User: The target is acylphosphatase from Pseudoduganella.

Target sequence: MAIRLIIEGTVQGVGFRHALATEATALGLDGWVCNRRDGTVEACLRGPQDQVEALAAWSRHGPPGARVTGLTRTVADDGEIAGNGFHIAATR

Starting minibinder: MTQKDINEKHDKIFDIVYEAYLKVKEKKILLKDLKKIIKVLEKFKEEYFKELKKIVKEEPNSELGKLTKTFIDLTNKLEDKLKKLYNRVASQ

This is the structural model for those sequences.
């Protein structure tokens, strides 16, 4: 299962990408997370449905200090996630 | 300082700490690595916290003021966690 998340709110500068990457790695998910220049955080997640859903649920709250005001979920193409593992990608 | 400036500075701090977390997870962290990171945080606080605390004092209820207070609190908590980790590694 592969999905894209766009996470809105006070989500940059609070360690959101770093906490998300930690959680995704603990869940054994593949993909990436990045800041976007519009102030949002974008993530692509690939893995078992239950684990993808768990990370999406975590993302509604994020780490301490984050304030999530919006979460958009769409289907992601498997080609958007190259290889195995989860990493922090460059700002887009 | 703007909200964007504050976010970018804190993201750099989180990047540095995240790399240390990866080294701990791989059991590759050294006391000198932790000491360097703590010094970077101390220098960052010395350079910027006076200005950041002024923003919080002058605009406590603005979006900038709220973000800045969150940033100060998170930076202090991160420094505390790193110092505790340093002490644990040093006593092994």
């Amino acid at each position: 299962m592969a999905i894209r998340l766009i996470i809105e709110g006070t989500v940059q500068g609070v360690g959101f990408r770093h906490a998300l990457a930690t959680e995704a790695t603990a869940l054994g998910l593949d993909g990436w997370v990045c800041n976007r220049r519009d102030g949002t955080v974008e993530a692509c997640l690939r893995g078992p449905q239950d684990q993808v859903e768990a990370l999406a649920a975590w993302s509604r709250h994020g780490p301490p200090g984050a304030r999530v005001t919006g979460l958009t979920r769409t289907v992601a193409d498997d080609g958007e996630i190259a290889g195995n593992g989860f990493h922090i990608a460059a700002t887009r | 300082m703007t909200q964007k400036d504050i976010n970018e500075k804190h993201d750099k701090i989180f990047d540095i700490v995240y790399e240390a977390y990866l080294k701990v997870k791989e059991k590759k962290i050294l006391l000198k690595d932790l000491k360097k990171i703590i010094k970077v945080l101390e220098k960052f606080k010395e350079e910027y916290f006076k200005e950041l605390k002024k923003i919080v004092k002058e605009e406590p209820n603005s979006e900038l003021g709220k973000l800045t207070k969150t940033f100060i609190d998170l930076t202090n908590k991160l420094e505390d966690k790193l110092k505790k980790l340093y002490n644990r590694v040093a006593s092994q």

All structures and outcomes here are computed predictions of the binding interface, not measurements. What does F14V/L67M/L74F do to the binder in the first round?

Advisor: The calculation strongly disfavors it and finds no reliable docking. Binder F14, in helix 1, originally covers target G13, V14, G15 and H18. In helix 3, L74 rests against target V14 and L67 grazes target T10. Valine probably covers the glycine-rich loop poorly, though any of these mutations could contribute.

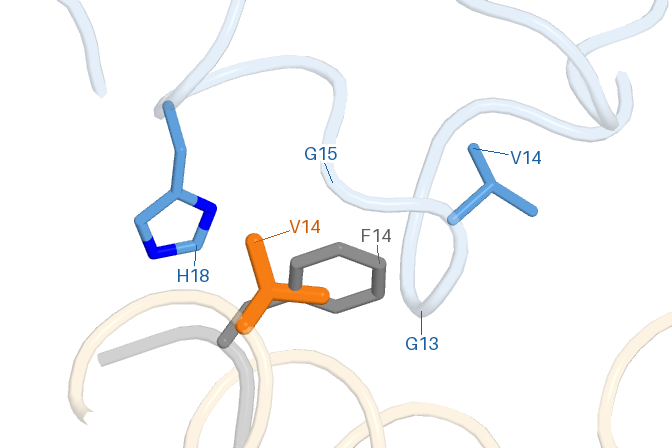
F14V overlaid on the parent's pose by target G13, V14, G15 and H18, with the old side chain gray, the new orange and the target blue. Throughout, dashed lines are the polar contacts of just the one model drawn; only those that persist from model to model count as bonds in the text.

User: What about D11L/L67N?

Advisor: It is predicted to destabilize the complex greatly. Binder D11 hydrogen-bonds to the target's G13 backbone and N35 and forms a salt bridge with R17. Leucine can do none of this, which may explain why no dependable pose emerges.

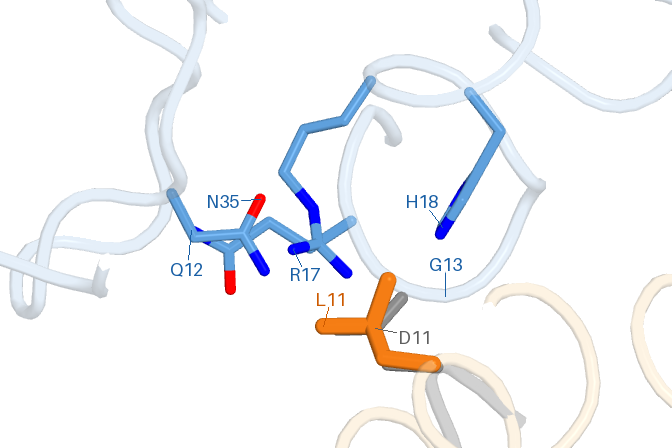
D11L overlaid on the parent's pose near target G13, R17 and N35.

User: And F14Q/D15Y/Y21L?

Advisor: The modelled interface deteriorates sharply, leaving the binder's placement uncertain. These helix 1 mutations remove F14's ring, D15's salt bridge to target R17 and hydrogen bond to H18, and Y21's ring against target T22. Their effects cannot be separated.

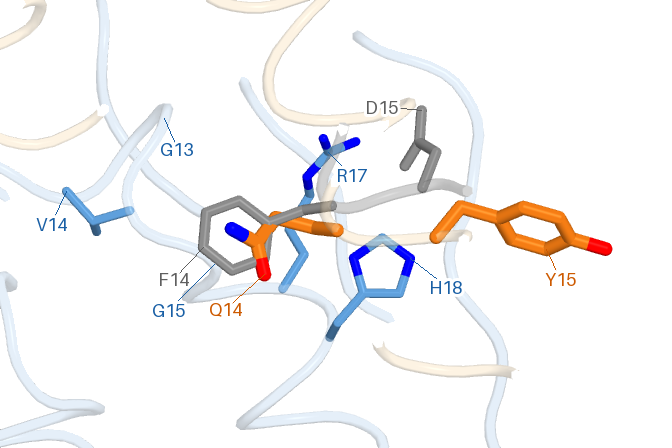
F14Q and D15Y with target G13, V14, G15, R17 and H18.

User: How does D11A/L67M fare?

Advisor: It is heavily disfavored, with no convincing pose. Alanine, like leucine, cannot supply binder D11's polar bonds, suggesting that the carboxylate matters, although position 67 changes both times.

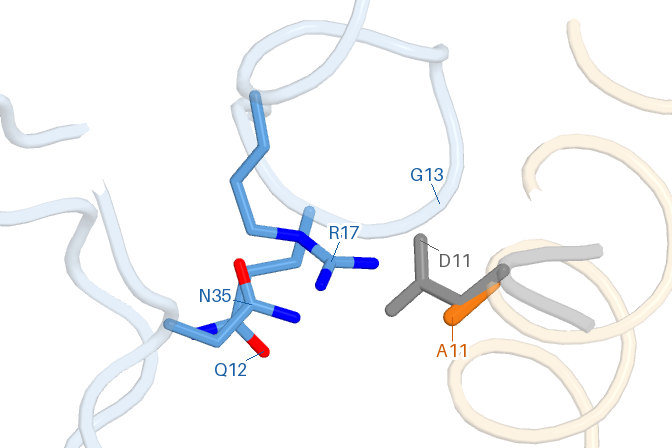
D11A overlaid on the parent's pose near target G13, R17 and N35.

User: What happens with D11E/Y18Q?

Advisor: The calculation rates it about level with the parent, but in a different pose. Binder E11 hydrogen-bonds to target H18 in place of D11's partners. Where binder Y18 lies against target H18 and I88, Q18 hydrogen-bonds to T25 and the F86 backbone and touches G85. This arrangement brings no gain, so the starting design remains the parent.

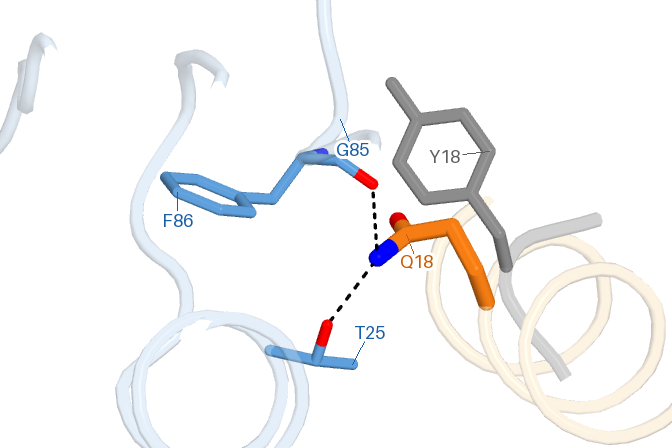
Y18Q near target T25, G85 and F86, with the old binder overlaid on the new pose.

User: What about T70V/L74H?

Advisor: The complex is predicted to be much less stable, with no trustworthy docking. In helix 3, binder T70 meets target G65 and L74 meets target V14. A polar histidine may suit that valine poorly, but this pair does not isolate it.

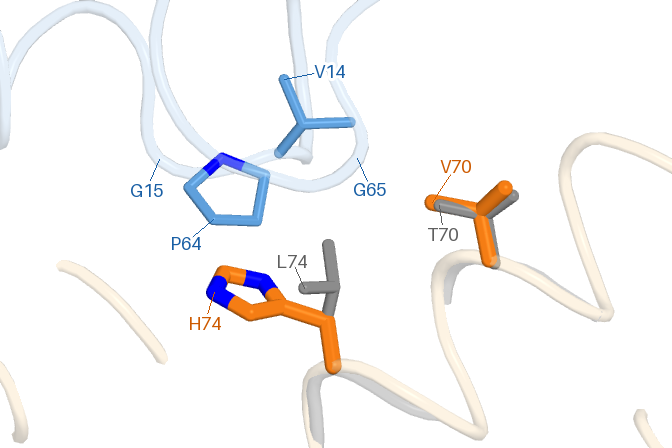
L74H and T70V overlaid on the parent's pose near target V14, P64 and G65.

User: And N7Q/F14T?

Advisor: The calculation is firmly against it and cannot place the binder reliably. Binder N7 only brushes target Q12 and G13, so losing F14's broad ring for a small threonine is the likelier cause.

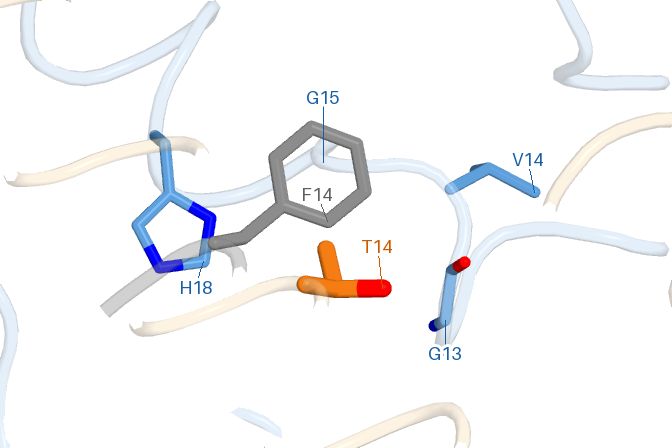
F14T overlaid on the parent's pose by target G13, V14, G15 and H18.

User: What does L52F/T70V/R88K do?

Advisor: The modelled interface improves, and this becomes the parent. Binder V70 sits against target G65 as threonine did, with a methyl replacing the hydroxyl, which may suit a nonpolar contact. Binder positions 52, in helix 2, and 88, in helix 3, make no lasting target contact before or after. The contacts do not settle which mutation helps, but the result points toward L74H as the earlier problem.

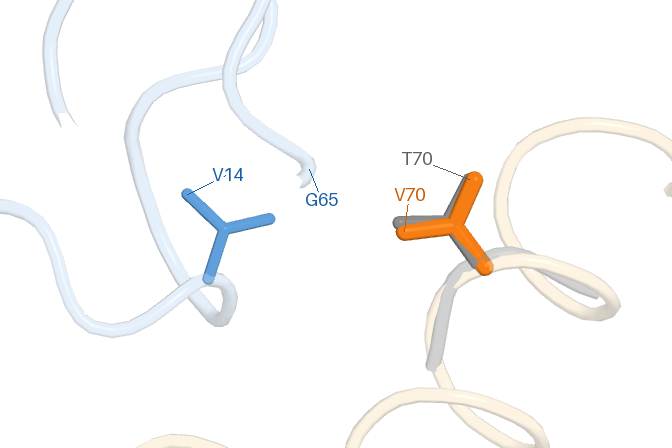
T70V with target V14 and G65.

User: How about L74N/K77A/K81F?

Advisor: It is strongly disfavored, and no clear pose forms. Of these helix 3 residues, only L74 steadily touches the target in the parent, so losing its hydrophobic contact with V14 is a plausible cause.

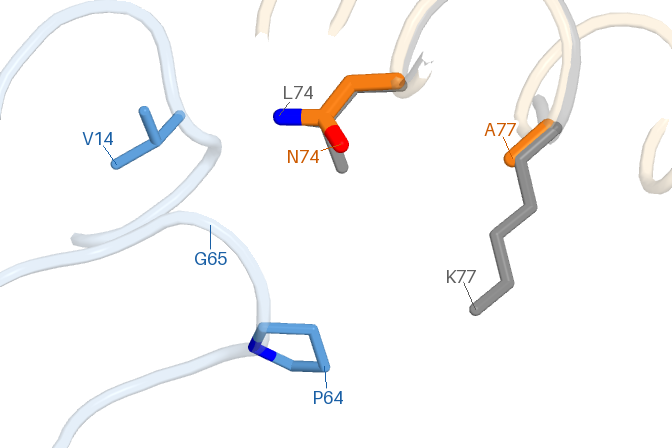
L74N and K77A overlaid on the parent's pose near target V14, P64 and G65.

User: And H10M/L67N?

Advisor: This is predicted to stabilize the complex greatly, and both mutations carry forward into the new parent. Binder M10 gives up histidine's hydrogen bond to the target G13 backbone but still lies against that glycine. Binder N67 keeps leucine's contact with target T10 and adds a hydrogen bond to it. A flexible nonpolar chain may fit the glycine better, and an amide suits threonine, but neither mutation earns the credit alone. L67N's presence here also suggests that D11L drove its earlier setback.

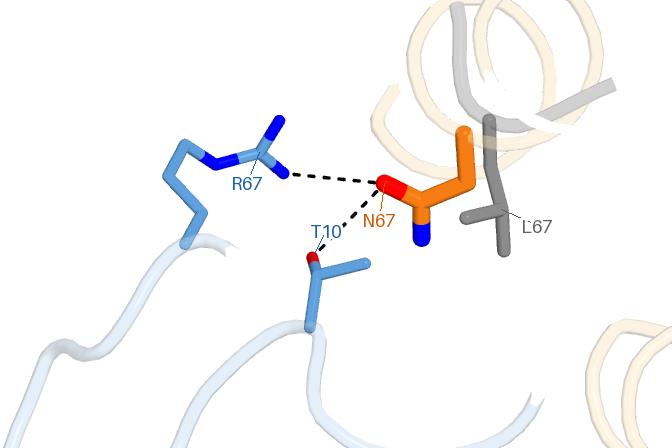
L67N with target T10 and R67.

User: What follows from E63K/L74N/K81F?

Advisor: The modelled interface deteriorates badly. In helix 3, the binder's E63 salt bridge to target R67 disappears, as expected when lysine replaces an acid. Binder N74 only skims target V14 and P64, and position 81 stays out of contact. Elsewhere, binder Y21 loses target T22 and binder N67 loses target T10.

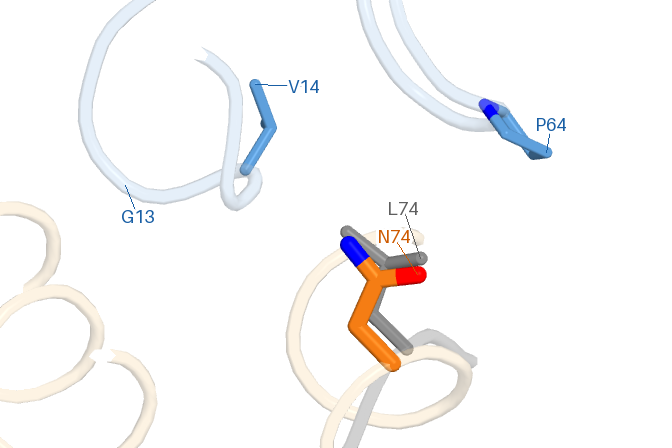
L74N with target G13, V14 and P64.

User: What about M10F/K81F?

Advisor: The calculation disfavors it by a wide margin, yielding no credible docking. Binder M10 lies against target G13, where a rigid ring may not fit, though K81F could also contribute.

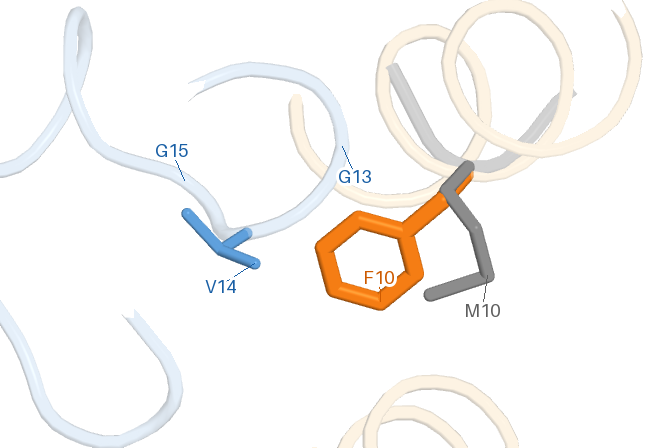
M10F overlaid on the parent's pose near target G13, V14 and G15.

User: And L74N/K77A/D80S?

Advisor: A large destabilization is predicted. Binder N74 again only skims target V14 and P64, while positions 77 and 80 have no persistent contact either way. Binder F71 also loses target V14, and N67's hydrogen bond to target T10 goes, suggesting that L74 helps seat helix 3.

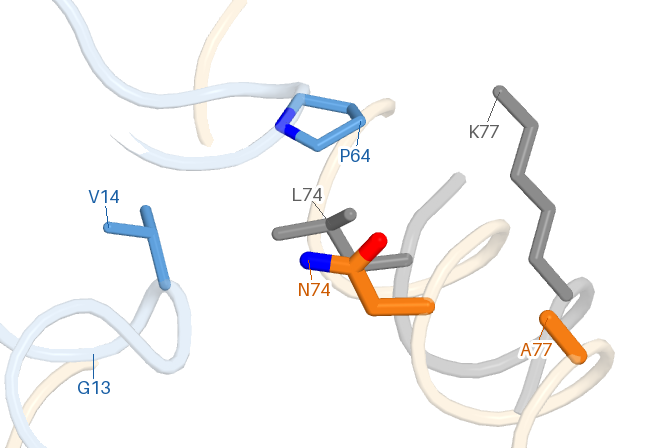
L74N and K77A with target G13, V14 and P64.

User: How does Y18N/V70K do?

Advisor: It is strongly disfavored, with the pose unresolved. Binder Y18's ring against target H18 and I88 gives way to a short amide, and V70 beside target G65 becomes long and charged. Either could spoil the packing.

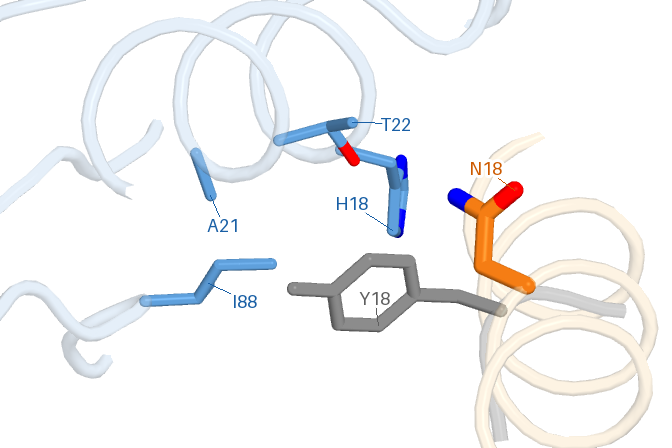
Y18N overlaid on the parent's pose near target H18, A21, T22 and I88.

User: What about L74N/K81F by themselves?

Advisor: The modelled interface deteriorates, though less than when E63K is included. Binder N74 has only glancing contact with target V14 and P64, F81 has no steady partner, and binder N67 loses target T10. The milder decline is consistent with a useful salt bridge from binder E63.

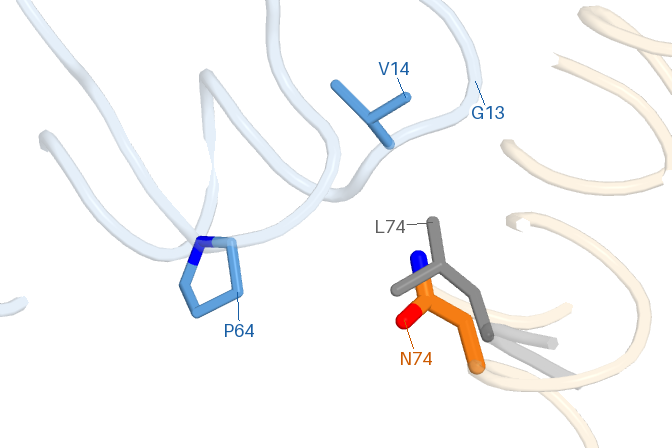
L74N with target G13, V14 and P64.

User: And K43E/E47K/L74N?

Advisor: The predicted complex is much less stable. The helix 2 charge swaps make no steady target contact, while binder N74 again just grazes target V14 and P64. Binder Y21 loses target T22, and F71 loses V14. L74N recurs with different partners, making it the likely culprit, though contacts do not explain the varying severity.

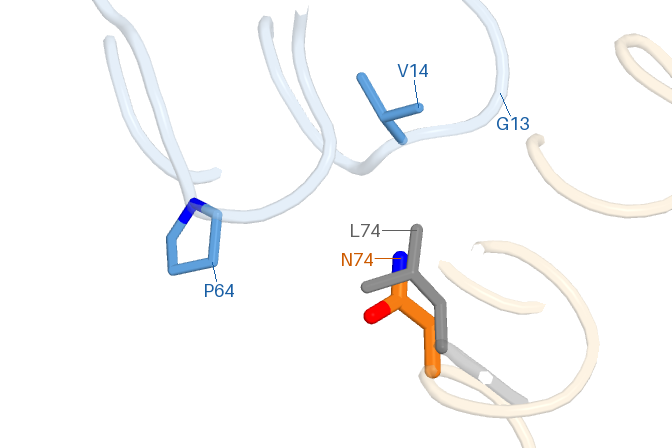
L74N beside target G13, V14 and P64.

User: What does M10F/K43E/K77A give?

Advisor: The calculation strongly disfavors it and settles on no reliable pose. Of these binder residues, only M10 steadily touches the target in the parent, at G13. Phenylalanine now fares poorly there with different companions, supporting the inference that it fits badly.

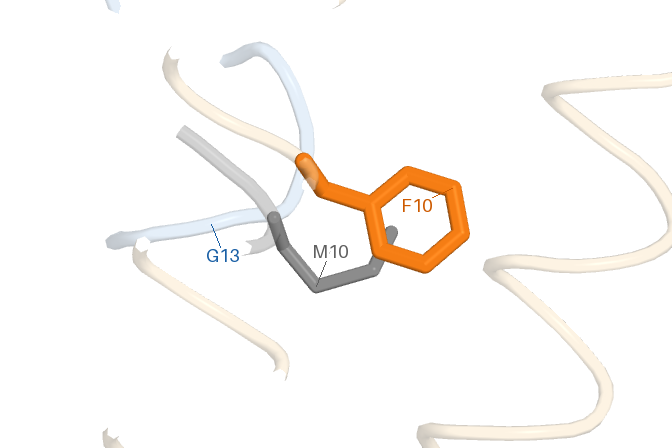
M10F with target G13.

User: Which design is best overall, and what does this target want?

Advisor: The best carries H10M/L52F/L67N/T70V/R88K. The calculation favors it greatly over the start and models its interface with confidence.

Final sequence: MTQKDINEKMDKIFDIVYEAYLKVKEKKILLKDLKKIIKVLEKFKEEYFKEFKKIVKEEPNSELGKNTKVFIDLTNKLEDKLKKLYNKVASQ

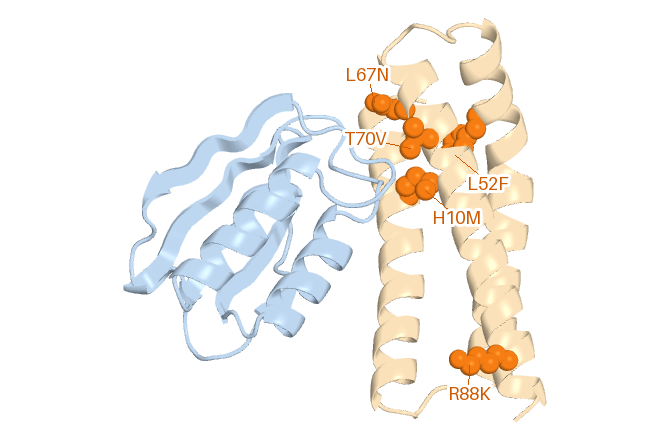
The final complex, with the target pale blue, the binder pale orange and side chains that differ from the start as orange spheres.

The predictions favor nonpolar cover over the target's G13, V14 and G15 loop, from flexible methionine at binder position 10, aromatic F14 and F71, and L74. Compact binder V70 meets target G65, while the rings of Y18 and Y21 rest on target H18, I88 and T22.

Around this packing they favor matched polar groups: binder D11 for the target's G13 backbone, R17 and N35, D15 for R17 and H18, E63 for target R67, and N67 for target T10.

They disfavor designs with nonpolar residues at binder position 11, small or polar ones at 14, polar ones at 74, phenylalanine at 10, or lysine at 63 or 70. Every round combines mutations, so these preferences remain inferences about predicted binding.